The starting design was a 71-residue minibinder, two helices joined by a loop, set against a ComGF family competence protein from Bacillus.

Target sequence: MVYMFIAGTAVSMFHLFLSPAVNEDDIRPEEWTITAEQMLKECKEAEDIKVKNNGRVLELKNSLGDAVRYEPYRTLIRKRVNSKGHMPMLQHVKRVKFRLEDHHVIFDVIGLNGKKYRAAFPIYHSG

Starting design: SKELIKIIHIIEHIVLSKFTKTLEKIYKEIYKIDEENEQELYIKNQEYFHAKKKYITFRTFFKQLKILLNQ

The two are predicted to dock like this:
Amino acid sequence: MVYMFIAGTAVSMFHLFLSPAVNEDDIRPEEWTITAEQMLKECKEAEDIKVKNNGRVLELKNSLGDAVRYEPYRTLIRKRVNSKGHMPMLQHVKRVKFRLEDHHVIFDVIGLNGKKYRAAFPIYHSG
Amino acid sequence: SKELIKIIHIIEHIVLSKFTKTLEKIYKEIYKIDEENEQELYIKNQEYFHAKKKYITFRTFFKQLKILLNQ
């Protein structure tokens, strides 16, 4: 029984590799989770967290003192460090909104497929 | 069993670290690209997200496997 379930799971994972290109506009739930985890890790020790550009930009100072900026770029959310670079964080994004609420950063995304995604990042430093 | 779960964690670490090293390599390549070079950035974005999809697939597999074995 367990062997059959493991085999079925492996076949399902293999089918994900073979997914057709017609699903290009979809933010996978797992992709969303990974992006949110990466941003949570950065926000966890950040200082001077600010929301700018009417909720479109998140800025913070990381533990090394670098200025980090998450911003929309075409259909991506990209990360920049000290006003330089292009680090893709999430693709297939139609709209992004950041908000500061009760010691949390609220991160809302609408994908190109219209699906909505939300995460909340606790802020441990005042700012 | 705890012994089987320990073996799964070792295999998970080996497999996922290979993918994270690939993702780090692509990030370093992107950092070297002139921000105005939209063609090269597009190509590298596609490489990055393709590698990220593989990483996500295997990470999900190991997560599901550990849930199953914890029953």

All structures, and the effects of every replacement, were inferred by computation rather than measured.

The binder's Y27, I30, Y48 and F49 gathered around P88 on a target strand, while its E35 and E38 formed salt bridges nearby. Farther along the second helix, binder residues I56, T57, R59 and F61 lay against the target's helices. Each step modified the parent sequence, meaning the best design up to that point.

## Step 1: E38P+F49I

In the second helix, E38 paired with target R74, and F49 nestled among target L76, P88, M89, L90 and Q91. Against the target, E38P+F49I made for a worse predicted binder and was dropped. No reliable bound arrangement emerged. Proline removes a charge and can distort a helix, while isoleucine lacks the aromatic ring, so either could have been responsible.

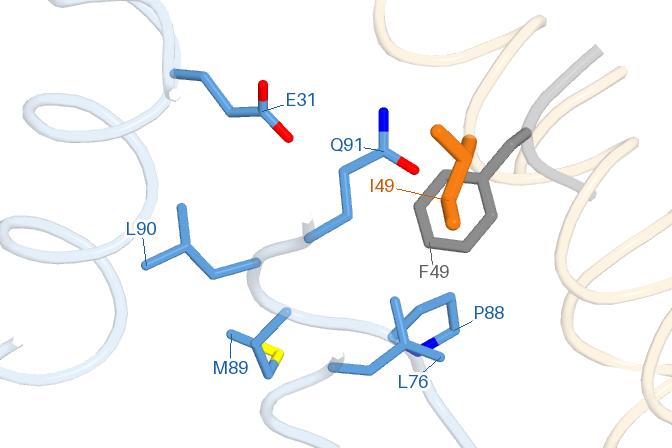
F49I, with the old side chain in gray, the new one in orange, and target E31, L76 and P88 through Q91 in blue. Dashes in these pictures mark polar contacts in a single prediction; some don't hold up in repeat predictions, and the text doesn't count them.

## Step 2: L68Y

L68, late in the second helix, had no lasting contact with the target. Applied to the parent sequence, L68Y was predicted to be binding-neutral and was not kept. The tyrosine reached target V2, but binder T57 lost touch with target F17, possibly an even trade.

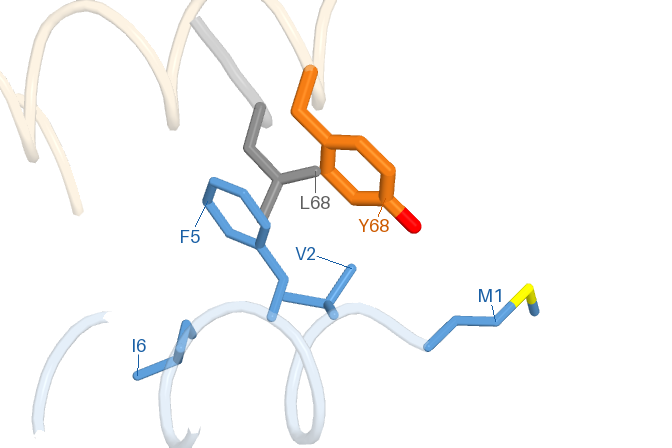
L68Y beside target M1, V2, F5 and I6.

## Step 3: F49I

Here F49I alone replaced the ring lying against target L76 and P88 through Q91. In predicted binding, it made the design inferior to the parent sequence, which stayed. The variant could not be placed with confidence. Isoleucine is hydrophobic too, but it branches near the backbone and probably could not cover the same surface.

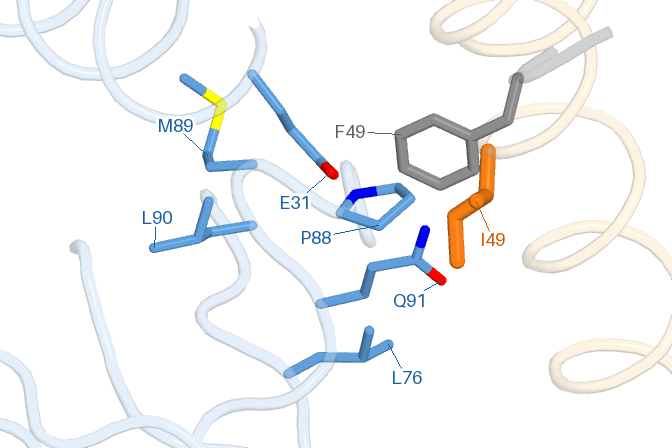
F49I among target E31, L76 and P88 through Q91.

## Step 4: Q71N

Q71, the binder's last residue, had no steady partner on the target. Q71N made for an essentially unchanged binder in the prediction and was set aside. Asparagine found no partner either, as might be expected at a loose chain end.

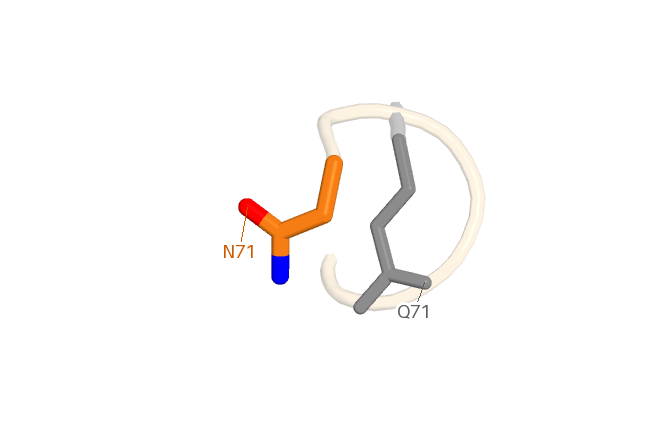
Q71N, with no target residue near enough to show.

## Step 5: Y48H

Y48, in the second helix, rested on target P88. Y48H disfavored computed binding and was discarded. There was no dependable structure to inspect, but proline packs well against aromatic faces, and the smaller, more polar histidine may have offered a poorer one.

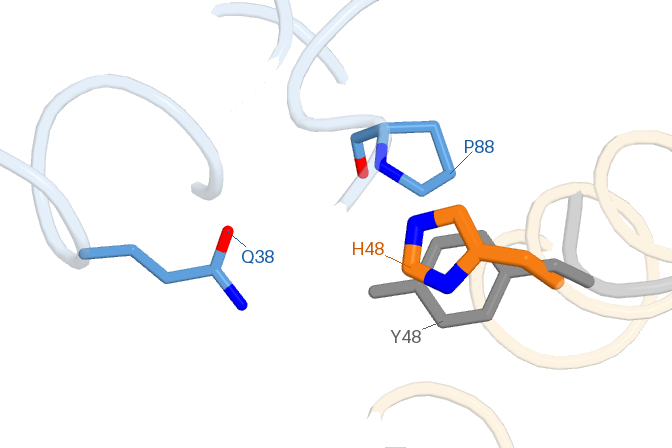
Y48H near target Q38 and P88.

## Step 6: N45Y

N45, a helical turn earlier, formed a hydrogen bond with target H86. N45Y left the design inferior in modelled binding, so the parent sequence stood. Its placement was uncertain; tyrosine was perhaps too long to preserve a close polar contact.

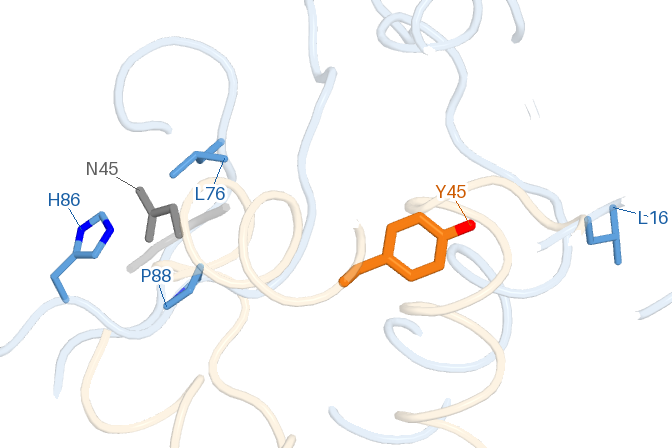
N45Y laid onto the earlier design's pose, with target L16, L76, H86 and P88.

## Step 7: F61Y

F61, in the second helix, leaned on target T9 and M13. F61Y made for about the same predicted binding and was not adopted. Tyrosine retained M13 and hydrogen-bonded to T9, while binder F19 met target F17. A new hydrogen bond may only repay the cost of taking a hydroxyl out of water.

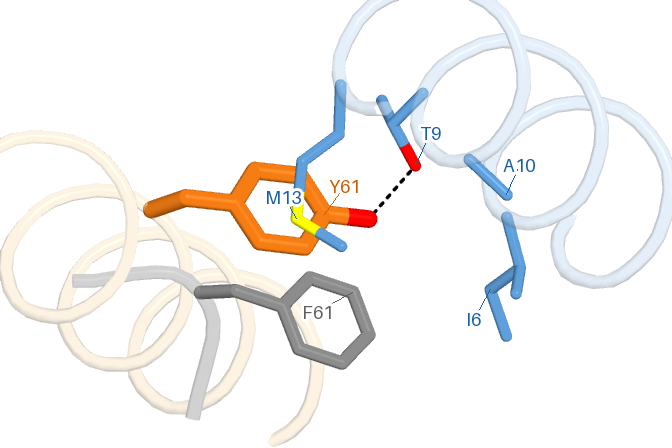
F61Y with target I6, T9, A10 and M13.

## Step 8: N45D

N45D put an acid in place of the amide bonded to target H86. Applied to the parent sequence, it favored predicted binding and was carried forward. Aspartate preserved the hydrogen bond and also packed against target L76 and H86. Unlike tyrosine, it matches asparagine in size, and its charge probably suited the histidine.

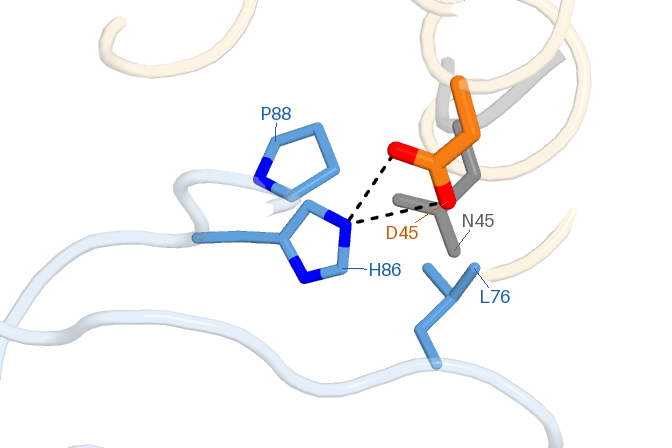
N45D with target L76, H86 and P88.

## Step 9: I56A

I56, in the second helix, pressed against target E30, E31 and I34. In computed binding, I56A made the design superior, and it became the parent sequence. Alanine touched only E30, but binder K52 now reached target I34, and binder T60 reached E30. Trimming a bulky hydrophobic group beside acidic residues may have let its neighbors settle closer.

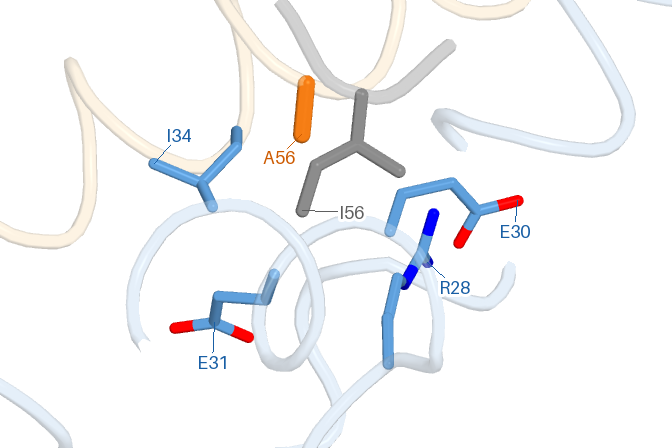
I56A facing target R28, E30, E31 and I34.

## Step 10: F49I

With D45 and A56 in place, F49I again removed the ring covering target L76 and P88 through Q91. It made for a far worse predicted binder and was rejected. No trustworthy complex resulted, suggesting that the gains elsewhere could not substitute for this packing.

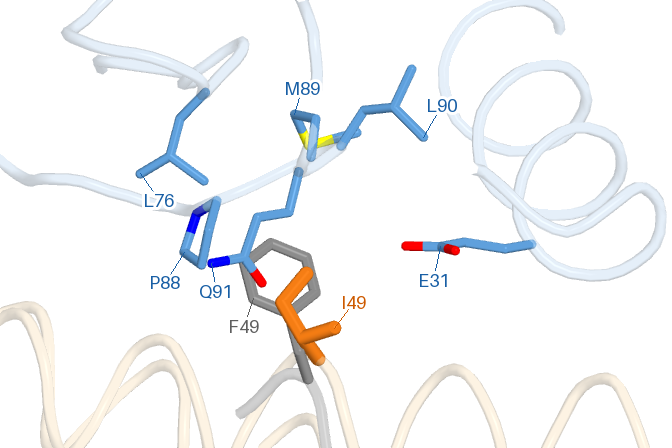
F49I against target E31, L76 and P88 through Q91.

## Step 11: F49L

F49L offered leucine to the same target patch around P88. It strongly disfavored modelled binding, and phenylalanine stayed. Leucine held target P88, L90 and Q91 but lost L76 and M89. Binder Y27 let go of target P88, and binder E35 lost its hydrogen bond to target G85. New contacts, from binder L41 to target Y73 and binder K52 to target Q38, evidently did not compensate. Since both aliphatic replacements fared poorly, the broad, flat ring probably mattered more than hydrophobicity alone.

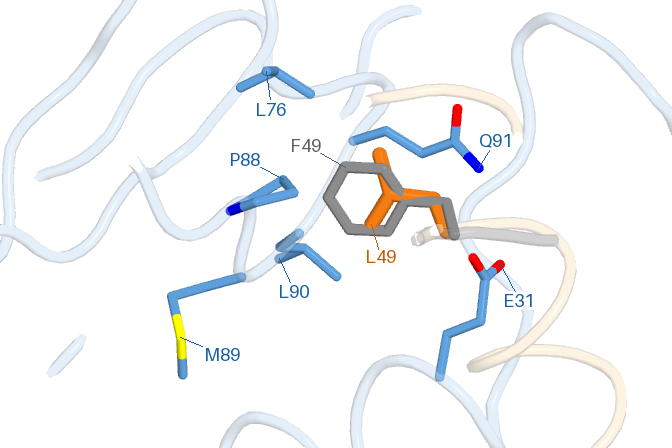
F49L among target E31, L76 and P88 through Q91.

## Step 12: E38R

E38R reversed the charge of the binder residue salt-bridged to target R74. The design was predicted to bind on par with the parent sequence, which was retained. The new arginine still lay against R74, now bringing like charges together. These contacts do not explain the tolerance, though the bridge may have contributed little.

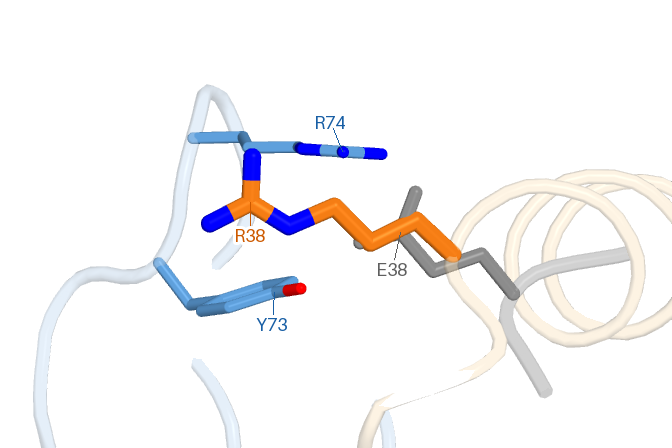
E38R beside target Y73 and R74.

## Step 13: E35D+Y48F

In the binder's loop, E35 paired with target R80 and both touched and hydrogen-bonded to target G85; binder Y48 rested on target P88. E35D+Y48F made for a better predicted binder, and both replacements were kept. D35 retained only the salt bridge, and F48 stayed on P88. Binder I11 and H50 gained contacts with target M13 and A21, respectively, and binder K53 bonded to the backbone of target V22. Neither replacement can be credited alone, but comparison with Y48H suggests that position 48 needed its six-membered ring more than its hydroxyl.

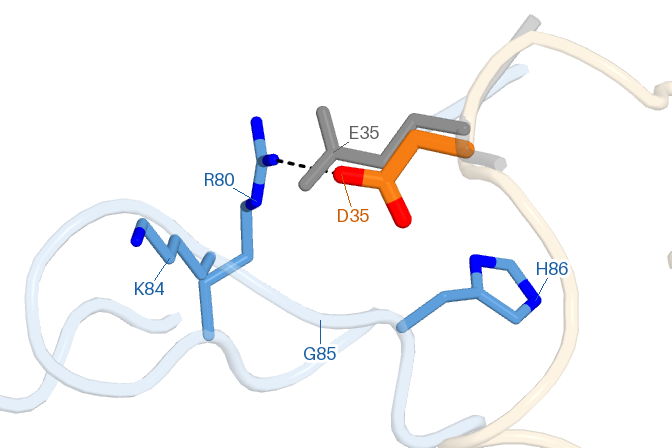
E35D with target R80, K84, G85 and H86.

## Step 14: I11L

I11, in the first helix, now touched target M13. I11L was computed to be binding-neutral and was left out. Leucine had no steady contact, and binder H50 parted from target A21, so both interactions were probably dispensable.

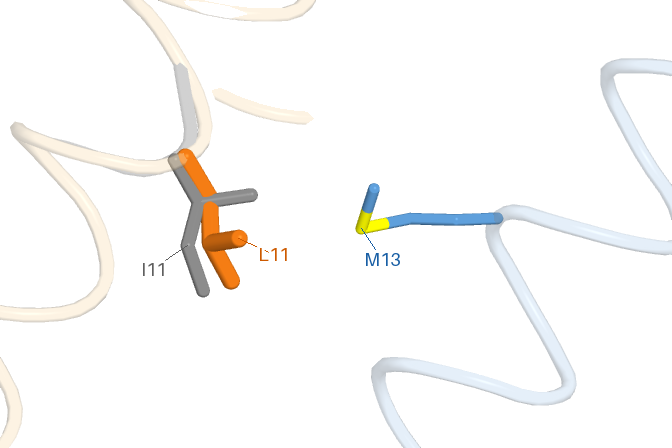
I11L near target M13.

## Step 15: H9N

H9, also in the first helix, made no persistent target contact. H9N left expected binding level with that of the parent sequence, and histidine remained. Asparagine was likewise unengaged. Binder T57 gained target F17, while binder I11, F19 and H50 lost target M13, F17 and A21, respectively, apparently to little net effect.

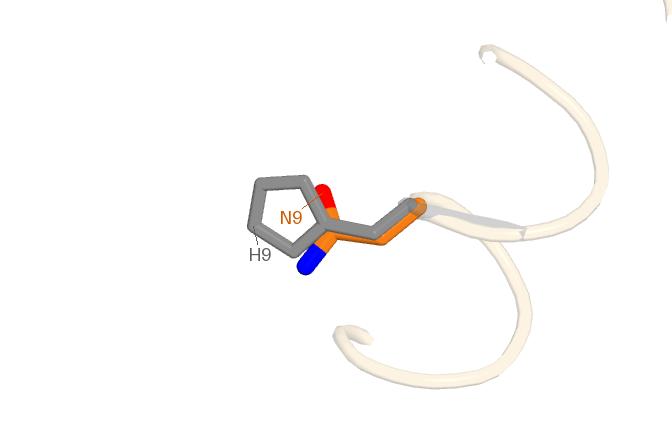
H9N, with the old binder laid onto the new pose and no target residue close enough to draw.

## Step 16: Y55L

Y55, in the second helix, lay against target I34. Y55L made for a better predicted binder and was retained. Leucine still touched I34. Binder D35 gained a hydrogen bond to the backbone of target G85, and binder K52 met target E31, although binder K53 left target V22 and approached the like-charged target R28. A compact aliphatic group may have fitted I34 more comfortably, but these mixed shifts do not settle the cause.

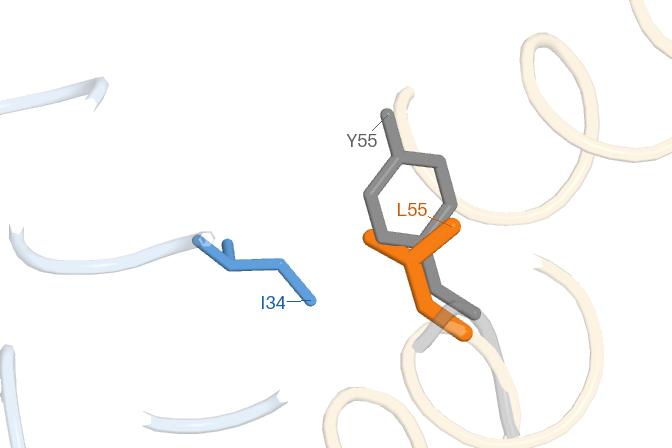
Y55L against target I34.

## What the target wants

The best design overall carried E35D+N45D+Y48F+Y55L+I56A. It was predicted to bind far better than the start, with a confidently modelled interface.

Final sequence: SKELIKIIHIIEHIVLSKFTKTLEKIYKEIYKIDDENEQELYIKDQEFFHAKKKLATFRTFFKQLKILLNQ

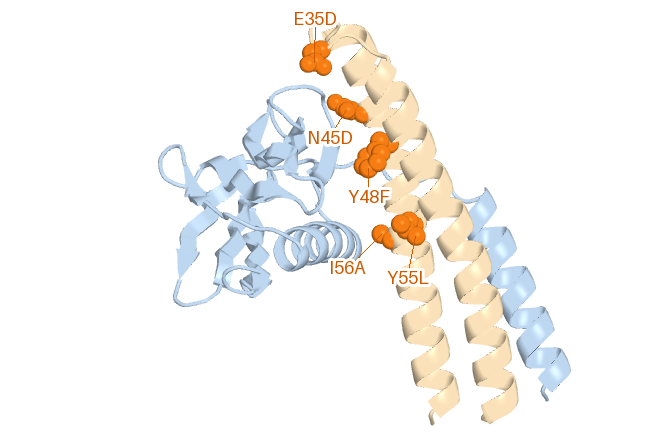
The whole final complex, with the target in pale blue, the binder in pale orange, and side chains that differ from the start as orange spheres.

The predictions favor an aromatic cluster around target P88: phenylalanine at binder position 49 and phenylalanine or tyrosine at 48, alongside the unvaried Y27 and I30. Beside it, they favor aspartate at binder position 45, facing target H86. Either acid at binder position 35 paired with target R80, and aspartate was tested only together with F48.

Opposite target E30, E31 and I34, they favor less bulk, with leucine at binder position 55 and alanine at 56. In the final model, binder K53, R59 and K63 supplied salt bridges to this acidic helix, while binder F58, F61 and F62 covered target M13. Of these, only F61 was varied, and it tolerated tyrosine.

On the binder, the predictions argue against isoleucine or leucine at 49, histidine at 48 and tyrosine at 45. The replacements tried at 9, 11, 68 and 71, like the charge reversal at 38, made little predicted difference.